# Side-chain chemistry at the interface of a minibinder and a phage tail protein

A surface that sets small, nonpolar residues beside a cluster of carboxylates poses a double problem for a binder. Alanines offer little depth to fill, while acidic side chains are costly to strip of water unless they receive polar partners in return. The site considered here, on a phage tail protein from Brachybacterium, had both features, and the starting design was an 80-residue minibinder with three helices. All structures and binding outcomes described here came from computational prediction, and none was measured by experiment.

Target sequence: MPNAIPATPADGNVKVVIATAVAGDIPTLAELTAAVDISCYLTADGFAYAVEQAAITDERLCSTETFNLPGRKTTTLALTGIDNTNSPLEDEYNEMADTLTEGAQRYAVYRSGLPYDAPFAAGQKVRVIPFLTGVKTEIAPEANSVLRSTWATFPNGPSQLVTLAA

Starting design: SNEERRIDERVRLILEQILRQAERMLRRIRRRGEPFDEDRYDRLYEVWMELFDEHHGKASEETKELFREVSDVMMELLKY

Modelled complex:
């Protein structure tokens, strides 16, 4: 059945940068332009972001029904990507591993819907996830694949969808 | 003031990122033969100029040194 609503392909239309400084709720274009672009380091599913929200159960003596209220939100983020540590490529092609320093405060900024190589601009909508960088775990080498690692993160502020300003 | 110190620290963090990216661009050109990426250079330079115009006069000595270091690397990039 044809789809009446047109859709944007995912492949090639996701950009992720890692910033070291975001002063307000909305990153500036300067902060994003200076940030490390890890879009081409991430594996296809390497930006593993989820928000889970618990339900508060509301059971009252005067009610025969159980009702739910929105509760605590928990954000998780794991980053999986190319890791050229120790390789002859390390000095030129290891930005993701270089910026994800264990214990450091970082800001993941995620944009979908525009090509990965389109620059950030006013009016674009991005997801901002502040986190403390956790431990790196090297993924076991596999035949016919490249060396990769997963970085744990500890989100430590609200995950916000914001519109970039001029 | 406390706010001036916070602004100076944020500017310094941004300059450090620009510096690392500019140095990496230079290594990629020199060691790997990558072409000069004029669009990326222009965007980073615009950020450097904006920060310089707005903050350099009030910046700490450490941050003023970073402004100079970034400028030096960006001048090296223009040779290509």
């Amino acid at each position: 059945m044809p789809n009446a609503i047109p859709a944007t392909p995912a492949d090639g239309n996701v950009k992720v940068v890692i910033a070291t400084a975001v002063a307000g709720d909305i990153p500036t274009l300067a902060e994003l332009t200076a940030a490390v672009d890890i879009s081409c380091y991430l594996t296809a599913d390497g930006f593993a972001y989820a928000v889970e929200q618990a339900a508060i159960t509301d059971e009252r003596l005067c009610s025969t029904e159980t009702f739910n209220l929105p509760g605590r939100k928990t954000t998780t983020l794991a980053l999986t990507g190319i890791d050229n540590t120790n390789s002859p490529l390390e000095d030129e092609y290891n930005e993701m591993a270089d910026t994800l320093t264990e214990g450091a405060q970082r800001y993941a900024v995620y944009r979908s819907g525009l090509p990965y190589d389109a620059p950030f601009a006013a009016g674009q909508k991005v997801r901002v996830i502040p986190f403390l960088t956790g431990v790196k775990t090297e993924i076991a080498p596999e035949a016919n694949s490249v060396l990769r690692s997963t970085w744990a993160t500890f989100p430590n502020g609200p995950s916000q969808l914001v519109t970039l300003a001029a | 003031s406390n706010e001036e110190r916070r602004i100076d620290e944020r500017v310094r963090l941004i300059l450090e990122q620009i510096l690392r990216q500019a140095e990496r661009m230079l290594r990629r050109i020199r060691r790997r033969g990558e072409p000069f990426d004029e669009d990326r250079y222009d965007r980073l330079y615009e950020v450097w100029m904006e920060l310089f115009d707005e903050h350099h006069g009030k910046a700490s000595e450490e941050t003023k040194e970073l402004f100079r270091e970034v400028s030096d690397v960006m001048m090296e990039l223009l040779k290509y």

In the starting model, the binder's first helix ran from the target's Ala21 and Ala23, past Ala34, to an acidic patch formed by Asp91, Glu92, Glu95 and Asp98. The second helix met the target at Ala30, Thr33 and Pro119. Each trial made one mutation in the running best and was judged against that design.

## The binder's third and second helices

In trial 1, L78S was predicted to leave binding essentially unchanged. Neither leucine nor serine at this position in the third helix made a steady contact with the target. Elsewhere, the binder's Arg31 stopped packing against the target's Glu92, with no evident cost. The starting design remained the running best.

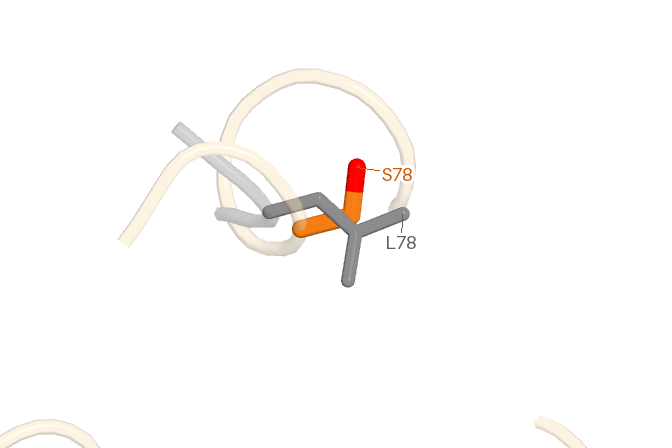
Close-up of L78S, with no target residue near enough to be drawn; in the close-ups, the old side chain is gray, the new one orange and target residues blue. These views use one predicted model apiece and draw its polar contacts as dashes; the text counts only contacts that most of the models share.

Trial 2 introduced V47S, which was predicted to weaken binding. The binder's Val47, in the second helix, had rested against the target's Ala30 and Thr33. Serine kept the Ala30 contact and hydrogen-bonded to its backbone, but lost Thr33. The binder's Ile14 also gained contact with the target's Ala21, while its Arg24 lost a salt bridge to Glu95. Plausibly, the new hydrogen bond did not repay the cost of placing a hydroxyl against a largely nonpolar surface. Valine was retained.

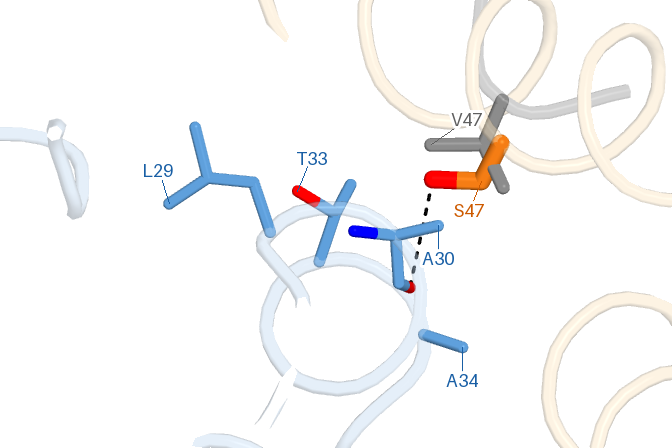
V47S beside the target's Leu29, Ala30, Thr33 and Ala34.

With V47A, in trial 3, predicted binding stayed about level. Alanine, although smaller than valine, still touched both Ala30 and Thr33 of the target. Taken with the serine result, this suggested that nonpolar character mattered more here than bulk. The running best did not change.

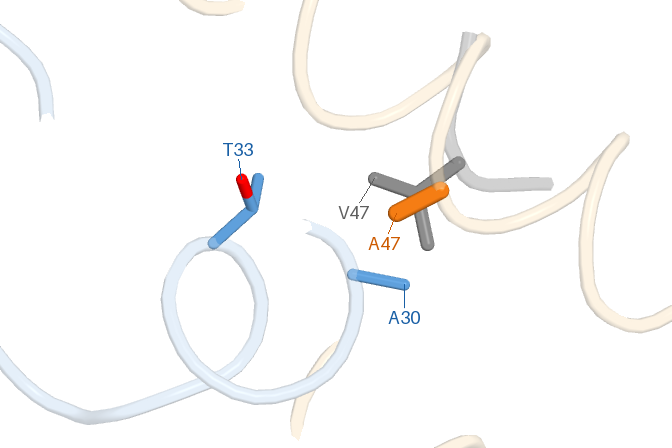
V47A with the target's Ala30 and Thr33.

## The margins near the target's Ala23 and Pro119

The mutation in trial 4, R10Y, was predicted to improve binding. Early in the first helix, the binder's Arg10 had packed only on the target's Ala23. Tyrosine extended that packing to Ala21 and Glu31 and formed a hydrogen bond with Glu31, although the binder's Ile18 lost touch with the target's Ala34. The likely advantage was that a flat ring can cover small side chains while its hydroxyl satisfies a neighbouring carboxylate. This design became the running best.

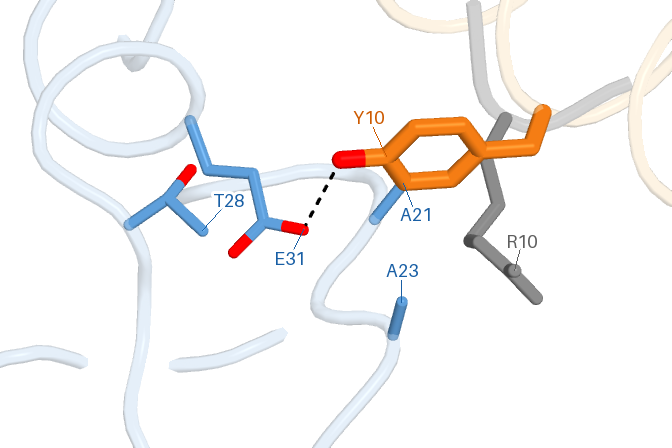
R10Y among the target's Ala21, Ala23, Thr28 and Glu31.

Trial 5 tested R43Q and found little difference in predicted binding. The binder's Arg43, in the second helix, had lain against the target's Pro119, whereas the shorter glutamine only grazed Pro119 and Thr33. The binder's neighbouring Leu44 also lost its contact with Thr33. Neither firm packing on the proline nor a positive charge therefore seemed essential at position 43. The mutation was not carried forward.

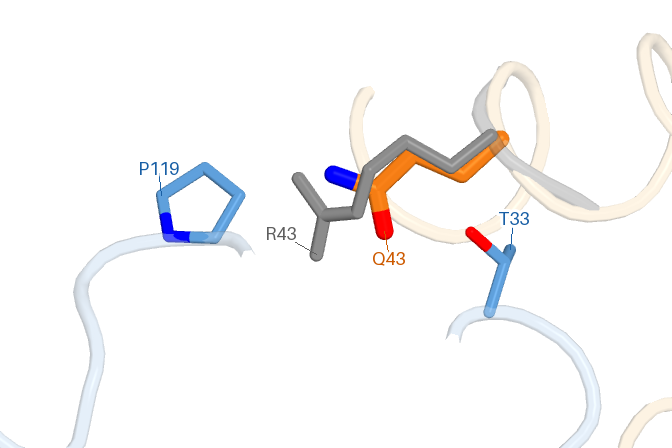
R43Q with the target's Thr33 and Pro119.

## The target's acidic patch and the binder's third helix

R31H, in trial 6, had no appreciable effect on predicted binding. Near the end of the first helix, the binder's Arg31 had formed salt bridges with the target's Asp91 and Glu92 and packed against the latter. Histidine, shorter and mostly uncharged at neutral pH, kept only a hydrogen bond to Glu92. The salt bridges may have contributed little net energy, as is common where water competes for charged groups. Arginine stayed in place.

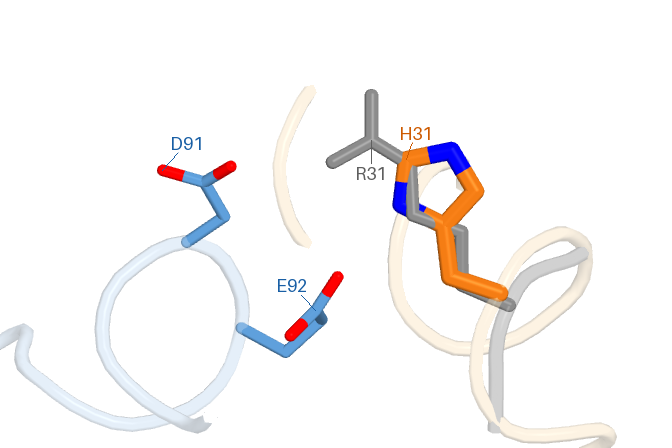
R31H beside the target's Asp91 and Glu92.

Predicted binding also held steady with R31K in trial 7. Lysine reproduced arginine's salt bridges to the target's Asp91 and Glu92, along with the packing on Glu92, as might be expected of another long, flexible cation. Position 31 thus accepted each of these hydrogen-bond donors, and the running best was unaltered.

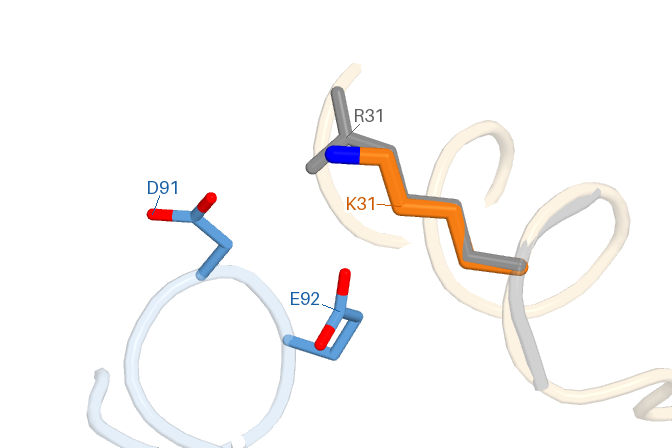
R31K with the target's Asp91 and Glu92.

In trial 8, R20W was predicted neither to strengthen nor to weaken binding. The binder's Arg20, midway along the first helix, had made no lasting contact, while tryptophan reached the target's Val36, Glu95 and Asp98. The binder's Arg24 gained a hydrogen bond to the backbone of the target's Asp91, and its Arg27 ceased to pack on that residue. Any benefit from the larger contact surface may have been offset by shielding carboxylates from water. Tryptophan was not adopted.

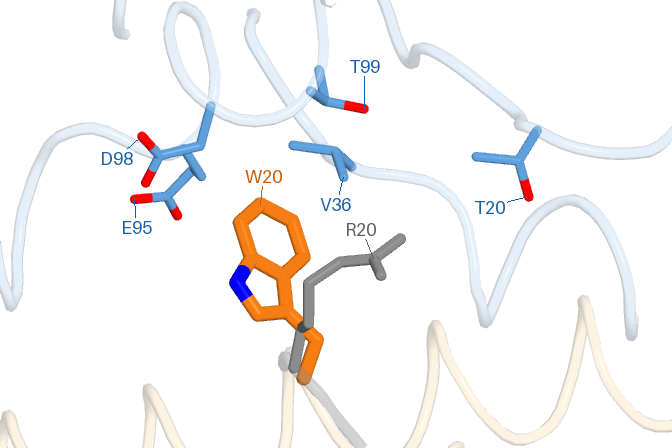
R20W near the target's Thr20, Val36, Glu95, Asp98 and Thr99.

Trial 9, T63V, left predicted binding much as it was. The mutation exchanged a hydroxyl for a methyl group in the binder's third helix, where neither residue engaged the target. Threonine was kept.

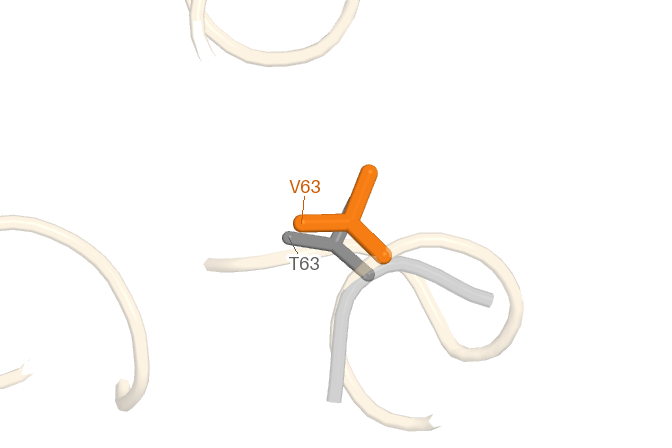
T63V, with no target residue close enough to be shown.

For R28L, in trial 10, the prediction was again of similar binding. The binder's Arg28, in the first helix, had packed on the target's Glu92 and Tyr93, hydrogen-bonded to the Glu92 backbone and formed a salt bridge with Glu95. Leucine preserved only the packing. Nearby, the binder's Arg24 traded packing on Glu92 for a hydrogen bond to its backbone and lost its salt bridge with the target's Asp98. The binder's Arg27 replaced Arg31 in packing against Glu92. Aliphatic contact, perhaps helped by these adjustments, appeared sufficient, but the running best retained arginine.

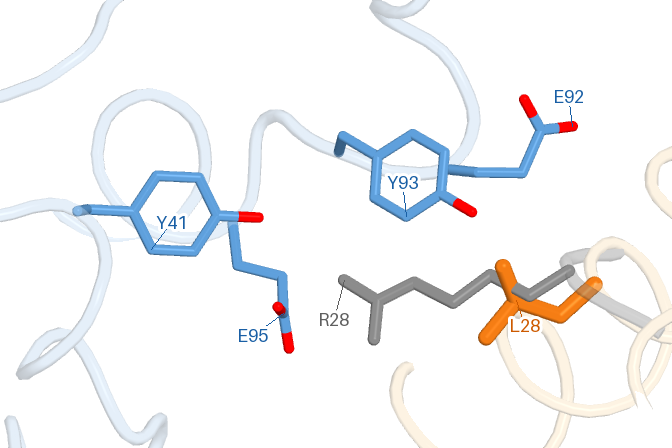
R28L among the target's Tyr41, Glu92, Tyr93 and Glu95.

Trial 11 introduced R28F, which was predicted to impair binding severely. Like leucine, phenylalanine packed on the target's Glu92 and Tyr93 without arginine's polar interactions, and the binder's Arg24 shifted in the same way. In addition, the binder's Arg27 stopped packing on the target's Asp91, and its Gln21 gained a hydrogen bond to the Thr33 backbone. These contacts did not explain so large a difference. Since leucine was tolerated, lost charge alone was an unlikely cause, and the broad, rigid ring may simply have fitted poorly. The mutation was discarded.

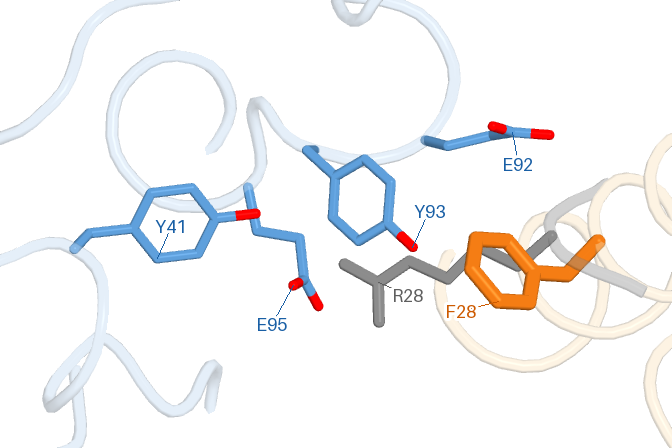
R28F with the target's Tyr41, Glu92, Tyr93 and Glu95.

## The binder's first helix and the surface around the target's Thr33 and Ala34

R5E, in trial 12, made no clear difference to predicted binding. It reversed a charge near the start of the binder's first helix, where neither side chain held a contact with the target. The position was probably too remote from the acidic patch for its charge to matter, and the running best stood.

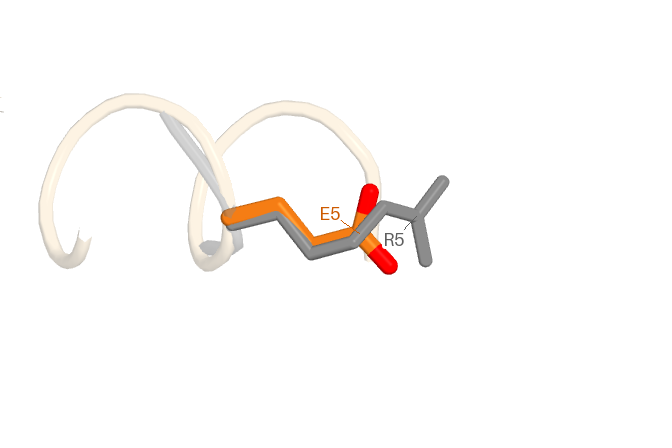
R5E, with no target residue within drawing range.

In trial 13, I14M was predicted to strengthen binding. The binder's Ile14, one helical turn from Tyr10, had packed only against the target's Glu31 in the running best. Methionine kept that contact and spread across Ala21, Ala30 and Ala34, while the binder's Gln17 gained a hydrogen bond to the backbone of the target's Thr20. A long, unbranched side chain could presumably follow this shallow surface more closely than the β-branched isoleucine. The design with both Tyr10 and Met14 became the running best.

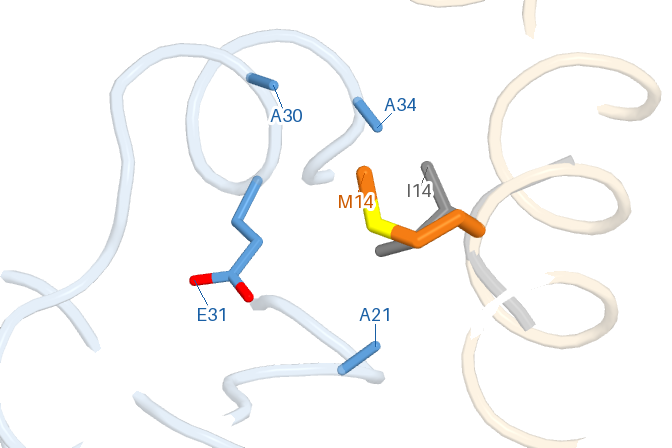
I14M among the target's Ala21, Ala30, Glu31 and Ala34.

Trial 14 made the mutation Q21N, and predicted binding was largely unaffected. The binder's Gln21 had hydrogen-bonded to the target's backbone at Ala34 and Ala35, whereas asparagine, shorter by a methylene group, reached only Ala34. The binder's Arg24 also lost its packing on the target's Glu92 and its salt bridge with Asp98. The shorter amide seemed adequate but offered no advantage, so glutamine remained.

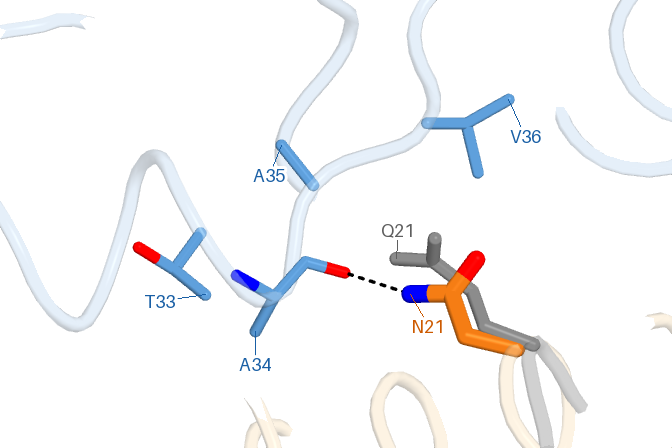
Q21N beside the target's Thr33, Ala34, Ala35 and Val36.

R43I, in trial 15, was predicted to impair binding. Isoleucine packed on the target's Thr33 and gave up the contact that the binder's Arg43 had made with Pro119. Glutamine had weakened that contact without penalty, albeit before Met14 was introduced, so its loss was probably not the whole cause. This position may suit a flexible, polar side chain better than a β-branched, hydrophobic one. Arginine was retained.

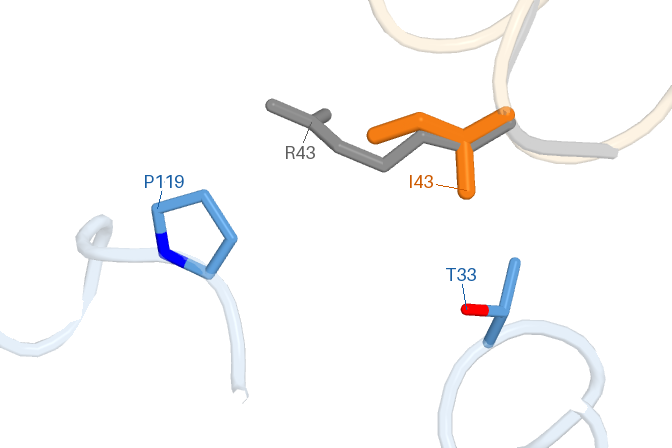
R43I with the target's Thr33 and Pro119.

## The interface as a whole

The best design overall was R10Y/I14M, which was predicted to bind far more strongly than the starting design and had a confidently modelled interface.

Final design: SNEERRIDEYVRLMLEQILRQAERMLRRIRRRGEPFDEDRYDRLYEVWMELFDEHHGKASEETKELFREVSDVMMELLKY

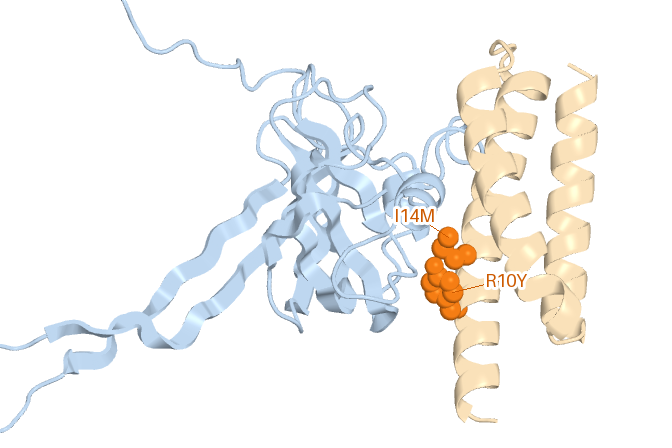
The whole final complex, with the target in pale blue, the binder in pale orange and the side chains that differ from the start as orange spheres.

The predictions favored broad coverage of the target's alanine-rich surface by the binder's first helix. Tyrosine at position 10 spanned Ala21 and Ala23 while hydrogen-bonding to Glu31, and methionine at position 14 lay across Ala21, Ala30, Glu31 and Ala34. The binder's Leu13 and Gln17, which were never varied, added contacts with the target's Ala21 and Thr20, respectively. At position 21, an amide of either length served to bond to the Ala34 backbone.

The target's acidic patch was met by the binder's Arg24, Arg27, Arg28, Arg31 and Arg32, although the salt bridges at positions 28 and 31 appeared individually dispensable. Position 28 accepted arginine or leucine, and position 31 accepted arginine, lysine or histidine. In the second helix, the predictions favored a small nonpolar residue at position 47 and a flexible polar one at position 43. They argued against serine at 47, isoleucine at 43 and, most strongly, phenylalanine at 28, and showed no benefit from tryptophan at 20 or from the mutations tried away from the interface.